Student: The target is a WYL domain-containing protein from Flavobacteriaceae, possibly just one domain of it: MYVKAQVKKAIIDKRNIFIKYRKFDGDISERLVSDLDYNNSYTDDGFYNDHIKGFCHLRGEERTFRVSRITSITLL

The starting binder is a nanobody: EVQLVESGGGLVQPGGSLRLSCAASGRTSSIFGMGWFRQAPGQEREFVALIIRISGSTDYSDSAKGRFTISRDNAKNTVYLQMNSLKPEDTGVYFCAATTIGPKPKRYWGQGTQVTVSS

Structure prediction before any mutation:
Amino acid sequence: MYVKAQVKKAIIDKRNIFIKYRKFDGDISERLVSDLDYNNSYTDDGFYNDHIKGFCHLRGEERTFRVSRITSITLL
Amino acid sequence: EVQLVESGGGLVQPGGSLRLSCAASGRTSSIFGMGWFRQAPGQEREFVALIIRISGSTDYSDSAKGRFTISRDNAKNTVYLQMNSLKPEDTGVYFCAATTIGPKPKRYWGQGTQVTVSS
Repeated sequence: MYVKAQVKKAIIDKRNIFIKYRKFDGDISERLVSDLDYNNSYTDDGFYNDHIKGFCHLRGEERTFRVSRITSITLL
Repeated sequence: EVQLVESGGGLVQPGGSLRLSCAASGRTSSIFGMGWFRQAPGQEREFVALIIRISGSTDYSDSAKGRFTISRDNAKNTVYLQMNSLKPEDTGVYFCAATTIGPKPKRYWGQGTQVTVSS
């Protein structure tokens, strides 16, 4: 999927991302995230990659994001 | 650079309301989003609410949901925090924050405005 590929690229290239993210309650939020990494050390080598972590600038803290809930992604 | 000026703080009884304002100036076209944080004496600054400049999308802390509403006036480069049903635990200095978009996002802070909720 395009989002999974862009997440991988952003982590490898150490780029920040702008995402639209579907919260558990169904609402869409927009997040600016830096210092990306996979959560729980999963890789793209065949493991189902469910989560990433990064610093969420607008909330001012590190947050974990489920990749399947990212509805759009822009590498910055 | 971006400059932020808060206003609207004050003394209020529990159950009362206040409306905070934050006017942005400078390179405001680069602002991705704005929001409010608060800090009580002896505590860390905590997130309250945010709004994305272009889309108007909002997010709130658990303590703010249902009581506070963030809104914007893009023509004035101003965001507002309507605070209803105020409680003593809402007491603190409220800081406006803005985050600029770009390869190296930067956060700017206002000077803060005091909100005191006491019976």

How does it sit on the target?

Tutor: It has no reliably predicted position. All structures and outcomes here are computed, with each effect inferred by comparing the scores of modelled interfaces. Numbering runs sequentially along each chain, and residues are the binder's unless assigned to the target.

Student: Round one changes isoleucine 52 to valine and threonine 100 to valine. What happens?

Tutor: Predicted affinity is essentially unchanged, so the starting design stays. Neither version docks convincingly, leaving no contacts to compare.

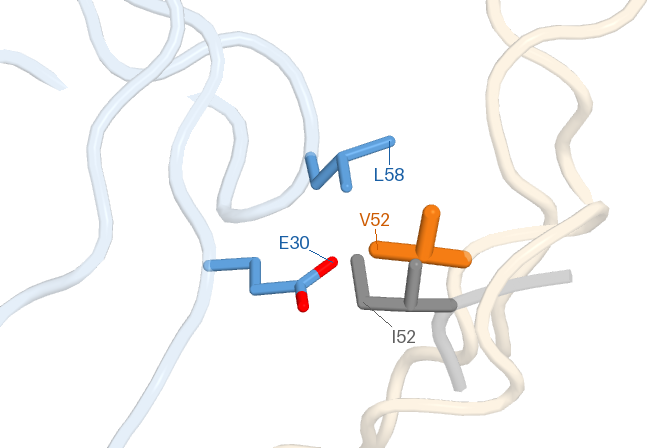
Isoleucine 52 to valine near target Glu30 and Leu58; close-ups show old side chains gray, new ones orange and target residues blue. The close-ups each come from a single predicted structure, whose polar contacts are dashed; the text follows the consensus of the predictions, so the two can differ.

Student: What about serine 57 to aspartate with arginine 107 to glutamate?

Tutor: That is a predicted loss. Both add negative charge, but without a settled pose the cause is unclear.

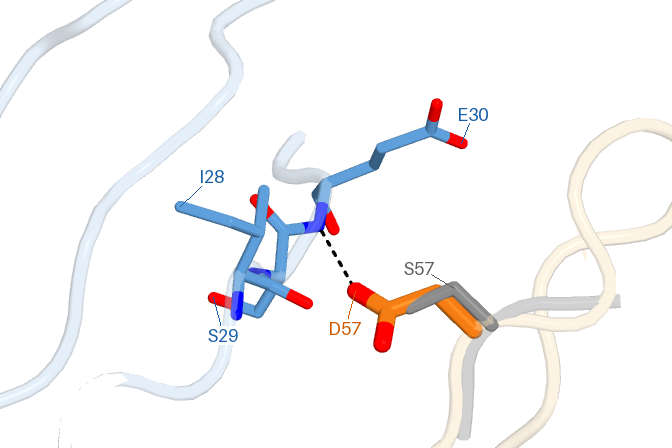
Serine 57 to aspartate, with target Ile28, Ser29 and Glu30.

Student: And leucine 50 to tyrosine, in CDR2?

Tutor: It is expected to enhance affinity greatly and becomes the best design so far. A credible pose emerges, with Tyr50 lying against target Leu58 and Arg59 and hydrogen-bonding to the backbone of target Glu30. Tyrosine probably suits this spot by offering both a broad ring and a hydroxyl, which leucine lacks.

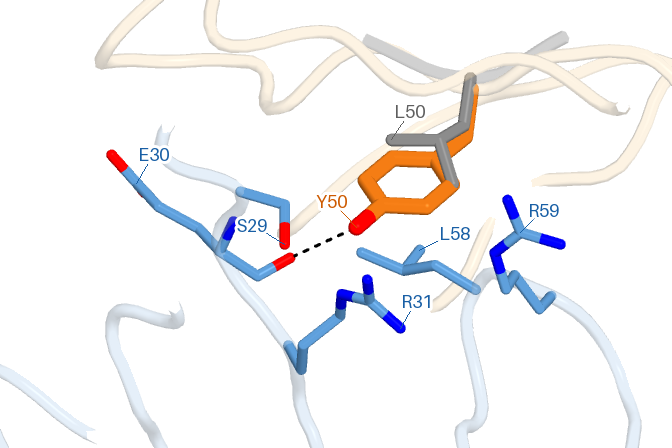
Leucine 50 to tyrosine, with target Glu30, Leu58 and Arg59.

Student: From there, phenylalanine 32 to arginine and tyrosine 50 to arginine?

Tutor: A far poorer predicted binder, with no dependable pose. Phe32, in CDR1, rested on target Phe18, Leu32 and Leu58, an oily patch unlikely to welcome charge. Arg50 would also bring positive charge near target Arg59. Either could be responsible.

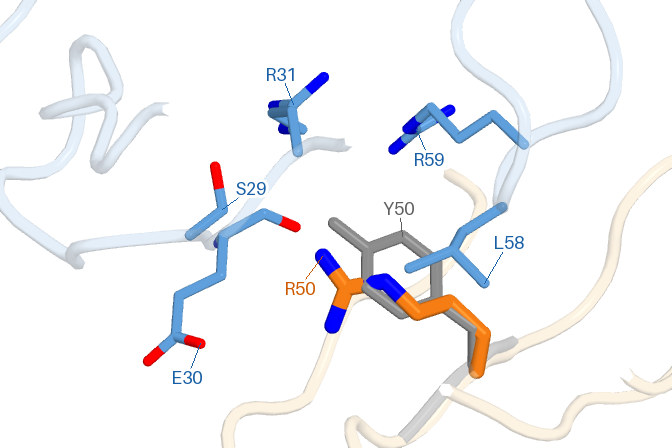
Tyrosine 50 to arginine, overlaid on the earlier pose, with target Glu30, Leu58 and Arg59.

Student: Suppose we change tyrosine 50 to phenylalanine and aspartate 59 to phenylalanine?

Tutor: Expect a large loss in affinity; the docking becomes uncertain. The pair removes both Tyr50's hydroxyl and the CDR2 carboxylate that formed salt bridges with target Lys23, Arg31 and Arg59.

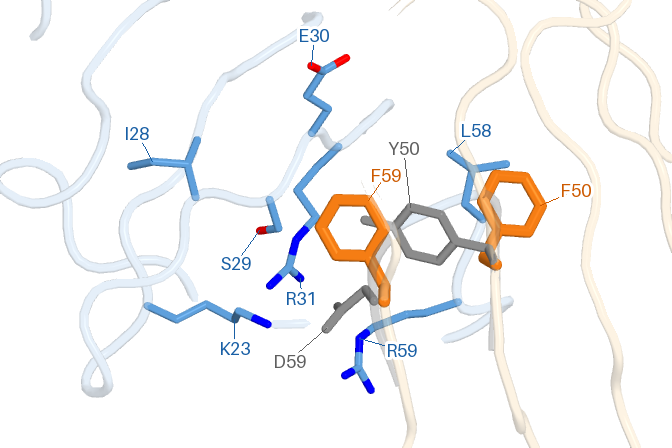
Aspartate 59 and tyrosine 50 each to phenylalanine, overlaid on the earlier pose, with target Lys23, Glu30, Arg31 and Arg59.

Student: How does arginine 107 to threonine fare, in CDR3?

Tutor: It is inferior by the score. Arg107 hydrogen-bonded to the backbone of target His57, whereas threonine, probably too short, makes no lasting contact. A bond from Tyr60's backbone to target Arg59 also disappears.

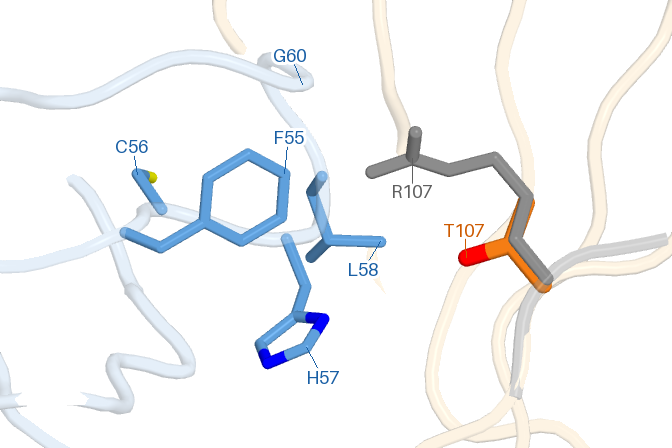
Arginine 107 to threonine, with target His57 and Leu58.

Student: And tyrosine 50 to phenylalanine with proline 105 to serine?

Tutor: That is expected to reduce affinity sharply. Phe50 keeps target Leu58 but loses target Arg59 and the backbone bond. Ser105 trades proline's packing on target Leu32 and His57 for a hydrogen bond to target Asn16, and framework Lys65 loses its salt bridge to target Asp25. Both Phe50 variants suggest the hydroxyl matters, though neither isolates it.

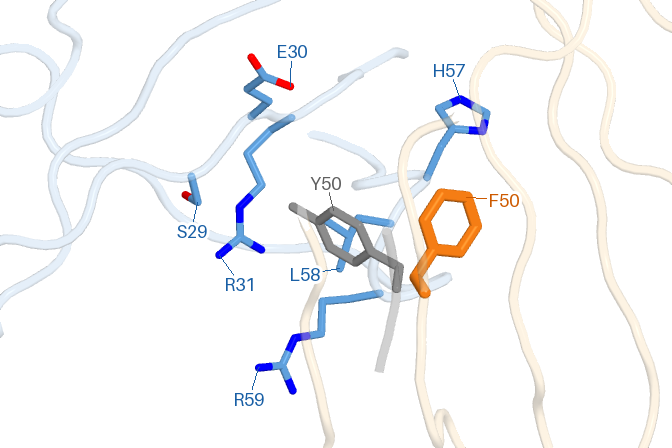
Tyrosine 50 to phenylalanine, with target Glu30, Leu58 and Arg59.

Student: What of serine 55 to isoleucine and arginine 107 to valine?

Tutor: A large predicted loss, and the model no longer places the binder reliably. These hydrocarbon side chains cannot replace the hydrogen bonds from Ser55 to target Glu30 and from Arg107 to target His57's backbone.

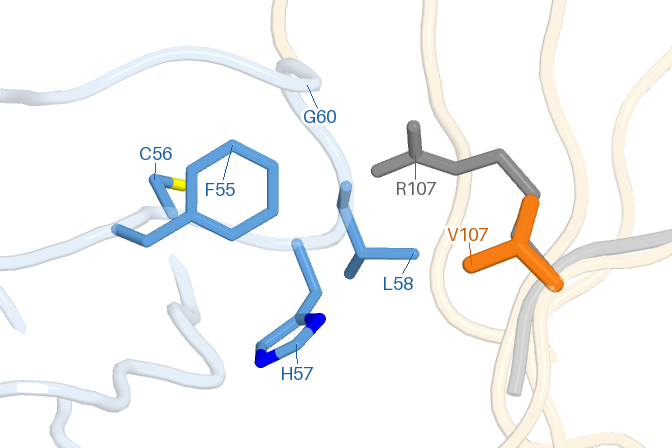
Arginine 107 to valine, overlaid on the earlier pose, with target His57 and Leu58.

Student: Then glycine 33 to serine with serine 57 to glycine?

Tutor: This is a poorer predicted binder. Ser33 meets target Leu58 more fully than glycine did, while Gly57 only grazes target Glu30, where serine had packed. That loss may outweigh the gain, or the backbone's altered flexibility may matter.

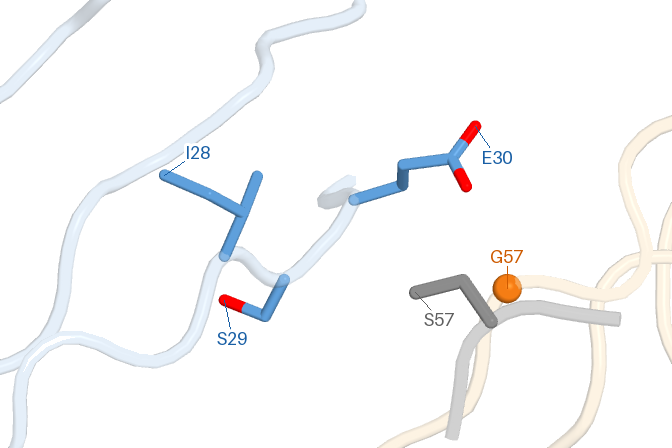
Serine 57 to glycine, with target Ile28, Ser29 and Glu30.

Student: How about threonine 99 to valine and isoleucine 101 to tyrosine, both in CDR3?

Tutor: The pair is superior by the score and becomes the best design so far. Val99 retains target Leu58 and adds target His57, while Tyr101 retains target Leu32 and reaches target Leu76. A methyl in place of a hydroxyl, together with a larger ring, plausibly covers this largely nonpolar surface better. Asp59 also gains target Ser29, and Lys65 a salt bridge to target Asp27.

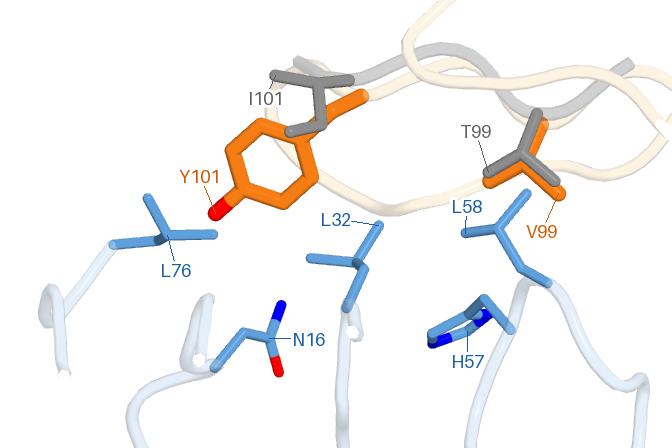
Threonine 99 to valine and isoleucine 101 to tyrosine, with target Leu32, His57, Leu58 and Leu76.

Student: On that design, phenylalanine 32 to tryptophan and aspartate 59 to glutamate?

Tutor: They are expected to reduce affinity greatly. Glu59 keeps its salt bridge to target Lys23 but loses both target arginines. Trp32 leaves target Leu58 and picks up target Arg31 and His57, and Tyr50 loses its backbone bond. The extra length and bulk may disturb a close fit.

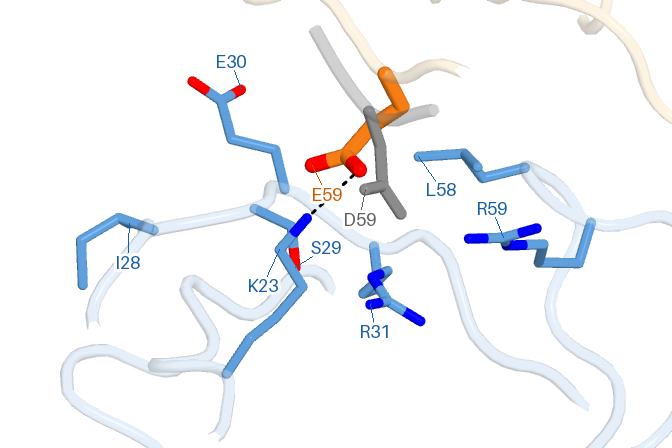
Aspartate 59 to glutamate, with target Lys23, Arg31 and Arg59.

Student: And phenylalanine 32 to tryptophan with tyrosine 101 to isoleucine?

Tutor: A predicted loss. Trp32 keeps phenylalanine's partners and adds target Arg31, but Ile101 falls short of target Leu76, and Ile52, in CDR2, comes off target Leu58. Either substitution could account for the decline.

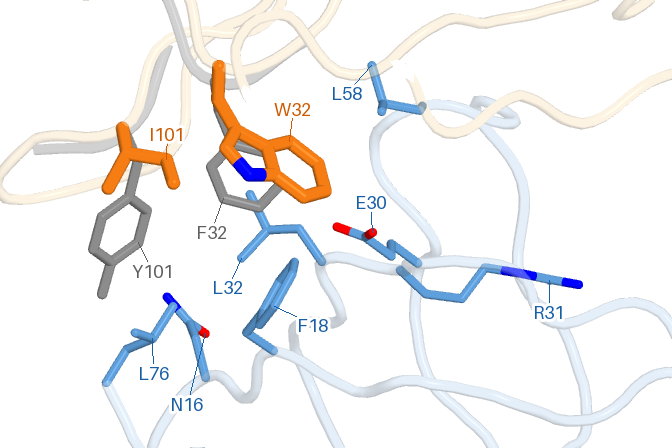
Phenylalanine 32 to tryptophan and tyrosine 101 to isoleucine, with target Phe18, Arg31, Leu32 and Leu76.

Student: What about phenylalanine 32 to leucine and serine 55 to asparagine?

Tutor: That is inferior by the score. Asn55 preserves the hydrogen bond to target Glu30. The new leucine holds target Phe18 and Leu32, but both it and Ile52 lose target Leu58. Thinner packing may contribute, though asparagine's effect cannot be separated out.

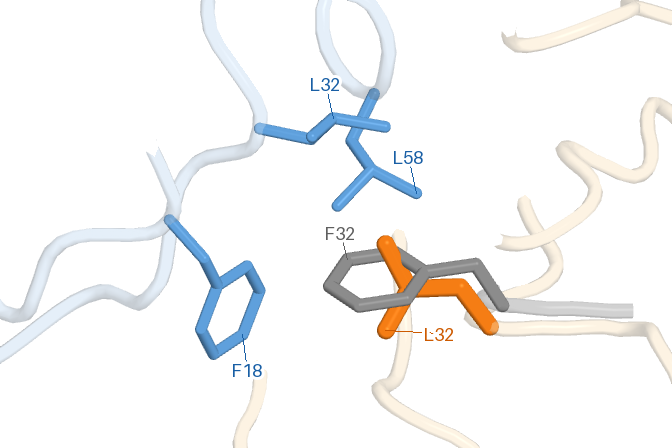
Phenylalanine 32 to leucine, with target Phe18, Leu32 and Leu58.

Student: Serine 57 to glutamate with aspartate 59 to proline?

Tutor: A much poorer predicted binder, lacking a trustworthy pose. Glu57 would put negative charge where serine touched target Glu30. Proline removes Asp59's salt bridges and may distort the backbone.

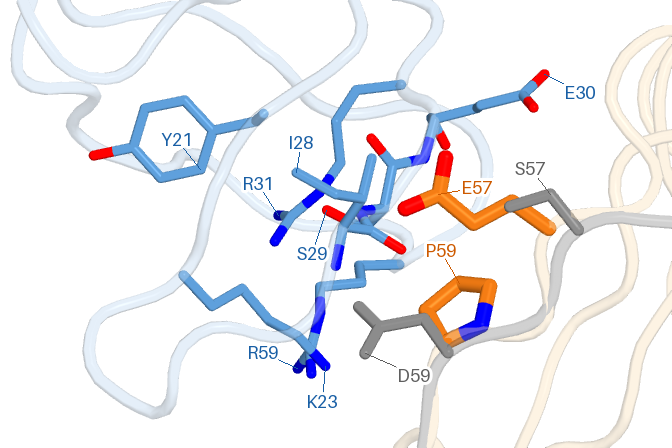
Aspartate 59 to proline and serine 57 to glutamate, overlaid on the earlier pose, with target Lys23, Glu30, Arg31 and Arg59.

Student: How do phenylalanine 32 to glycine and tyrosine 101 to histidine do?

Tutor: They bring a large predicted loss. Gly32 has no side chain to cover the oily patch and makes no stable contact. His101 keeps target Leu32 but exchanges target Leu76 for Phe18, and Ile52 loses target Leu58. Together they probably leave too little nonpolar surface buried.

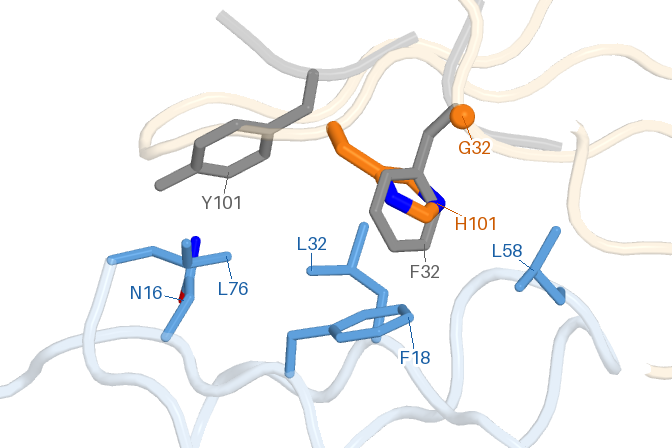
Tyrosine 101 to histidine and phenylalanine 32 to glycine, with target Phe18, Leu32, Leu58 and Leu76.

Student: And serine 55 to glutamate alone?

Tutor: It is far inferior by the score. Glu55 gains a salt bridge to target Lys20, but sets a like charge beside target Glu30, serine's former hydrogen-bond partner. Repulsion probably outweighs that bridge and the new hydrogen bonds from Tyr50 and Ser57. Lys65 also loses its bridge to target Asp27.

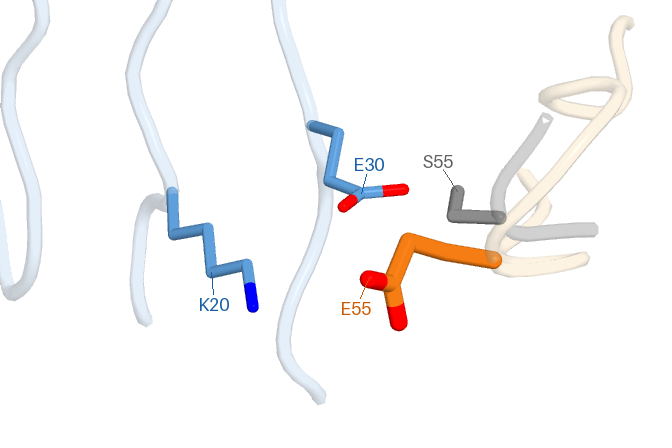
Serine 55 to glutamate, with target Lys20 and Glu30.

Student: What about phenylalanine 32 to valine and proline 105 to isoleucine?

Tutor: This is expected to enhance affinity and becomes the best design so far. Ile105 keeps proline's contacts with target Leu32 and His57 and adds target Asn16. Val32 touches only target Phe18, which Ile52 now also reaches, while Tyr101 loses target Leu32. The side chains may share the patch better, but the contacts don't fully explain the gain, and neither substitution can take sole credit.

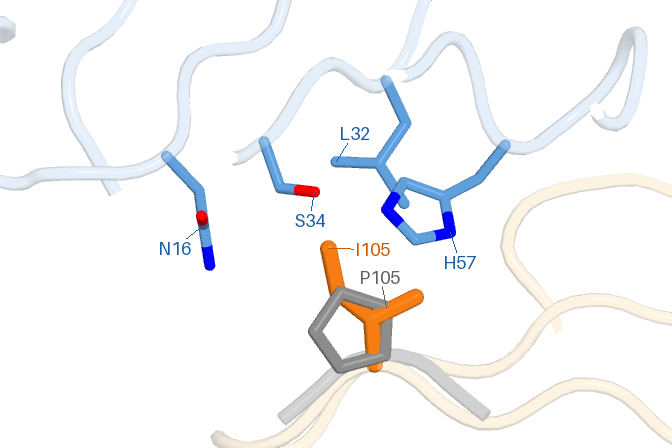
Proline 105 to isoleucine, with target Asn16, Leu32 and His57.

Student: Which design is best overall?

Tutor: That one, carrying Val32, Tyr50, Val99, Tyr101 and Ile105. It is a far better predicted binder than the start, with a confidently modelled interface: EVQLVESGGGLVQPGGSLRLSCAASGRTSSIVGMGWFRQAPGQEREFVAYIIRISGSTDYSDSAKGRFTISRDNAKNTVYLQMNSLKPEDTGVYFCAAVTYGPKIKRYWGQGTQVTVSS

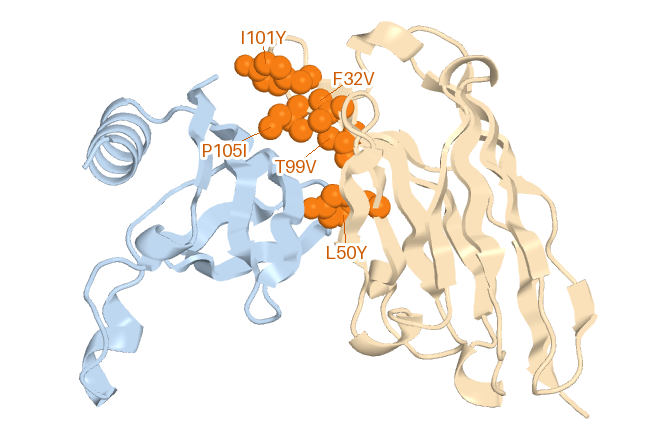
The final complex, with the target pale blue, the binder pale orange and side chains that differ from the start as orange spheres.

Student: So what does this target want from a binder?

Tutor: The predictions favor a precise polar fit beside a nonpolar patch. In CDR2, they favor Tyr50, with its ring on target Leu58 and Arg59 and its hydrogen bond to target Glu30's backbone. They also favor short, acidic Asp59 among target Lys23, Arg31 and Arg59, and small, neutral serines at 55 and 57 beside target Glu30.

Val32, Ile52, Val99, Tyr101 and Ile105 supply hydrophobic cover across target Phe18, Leu32, His57, Leu58 and Leu76, though position 32 need not be aromatic. Arg107 provides the reach to bond with target His57's backbone. From the framework, Phe37 and Phe47 rest on target Arg59, and Lys65 pairs with target Asp25.

The clearest things to avoid are an acidic side chain at 55 and a short one at 107. Evidence from paired substitutions also argues against acid at 57, replacing Tyr50 or Asp59, and putting arginine, glycine or tryptophan at 32.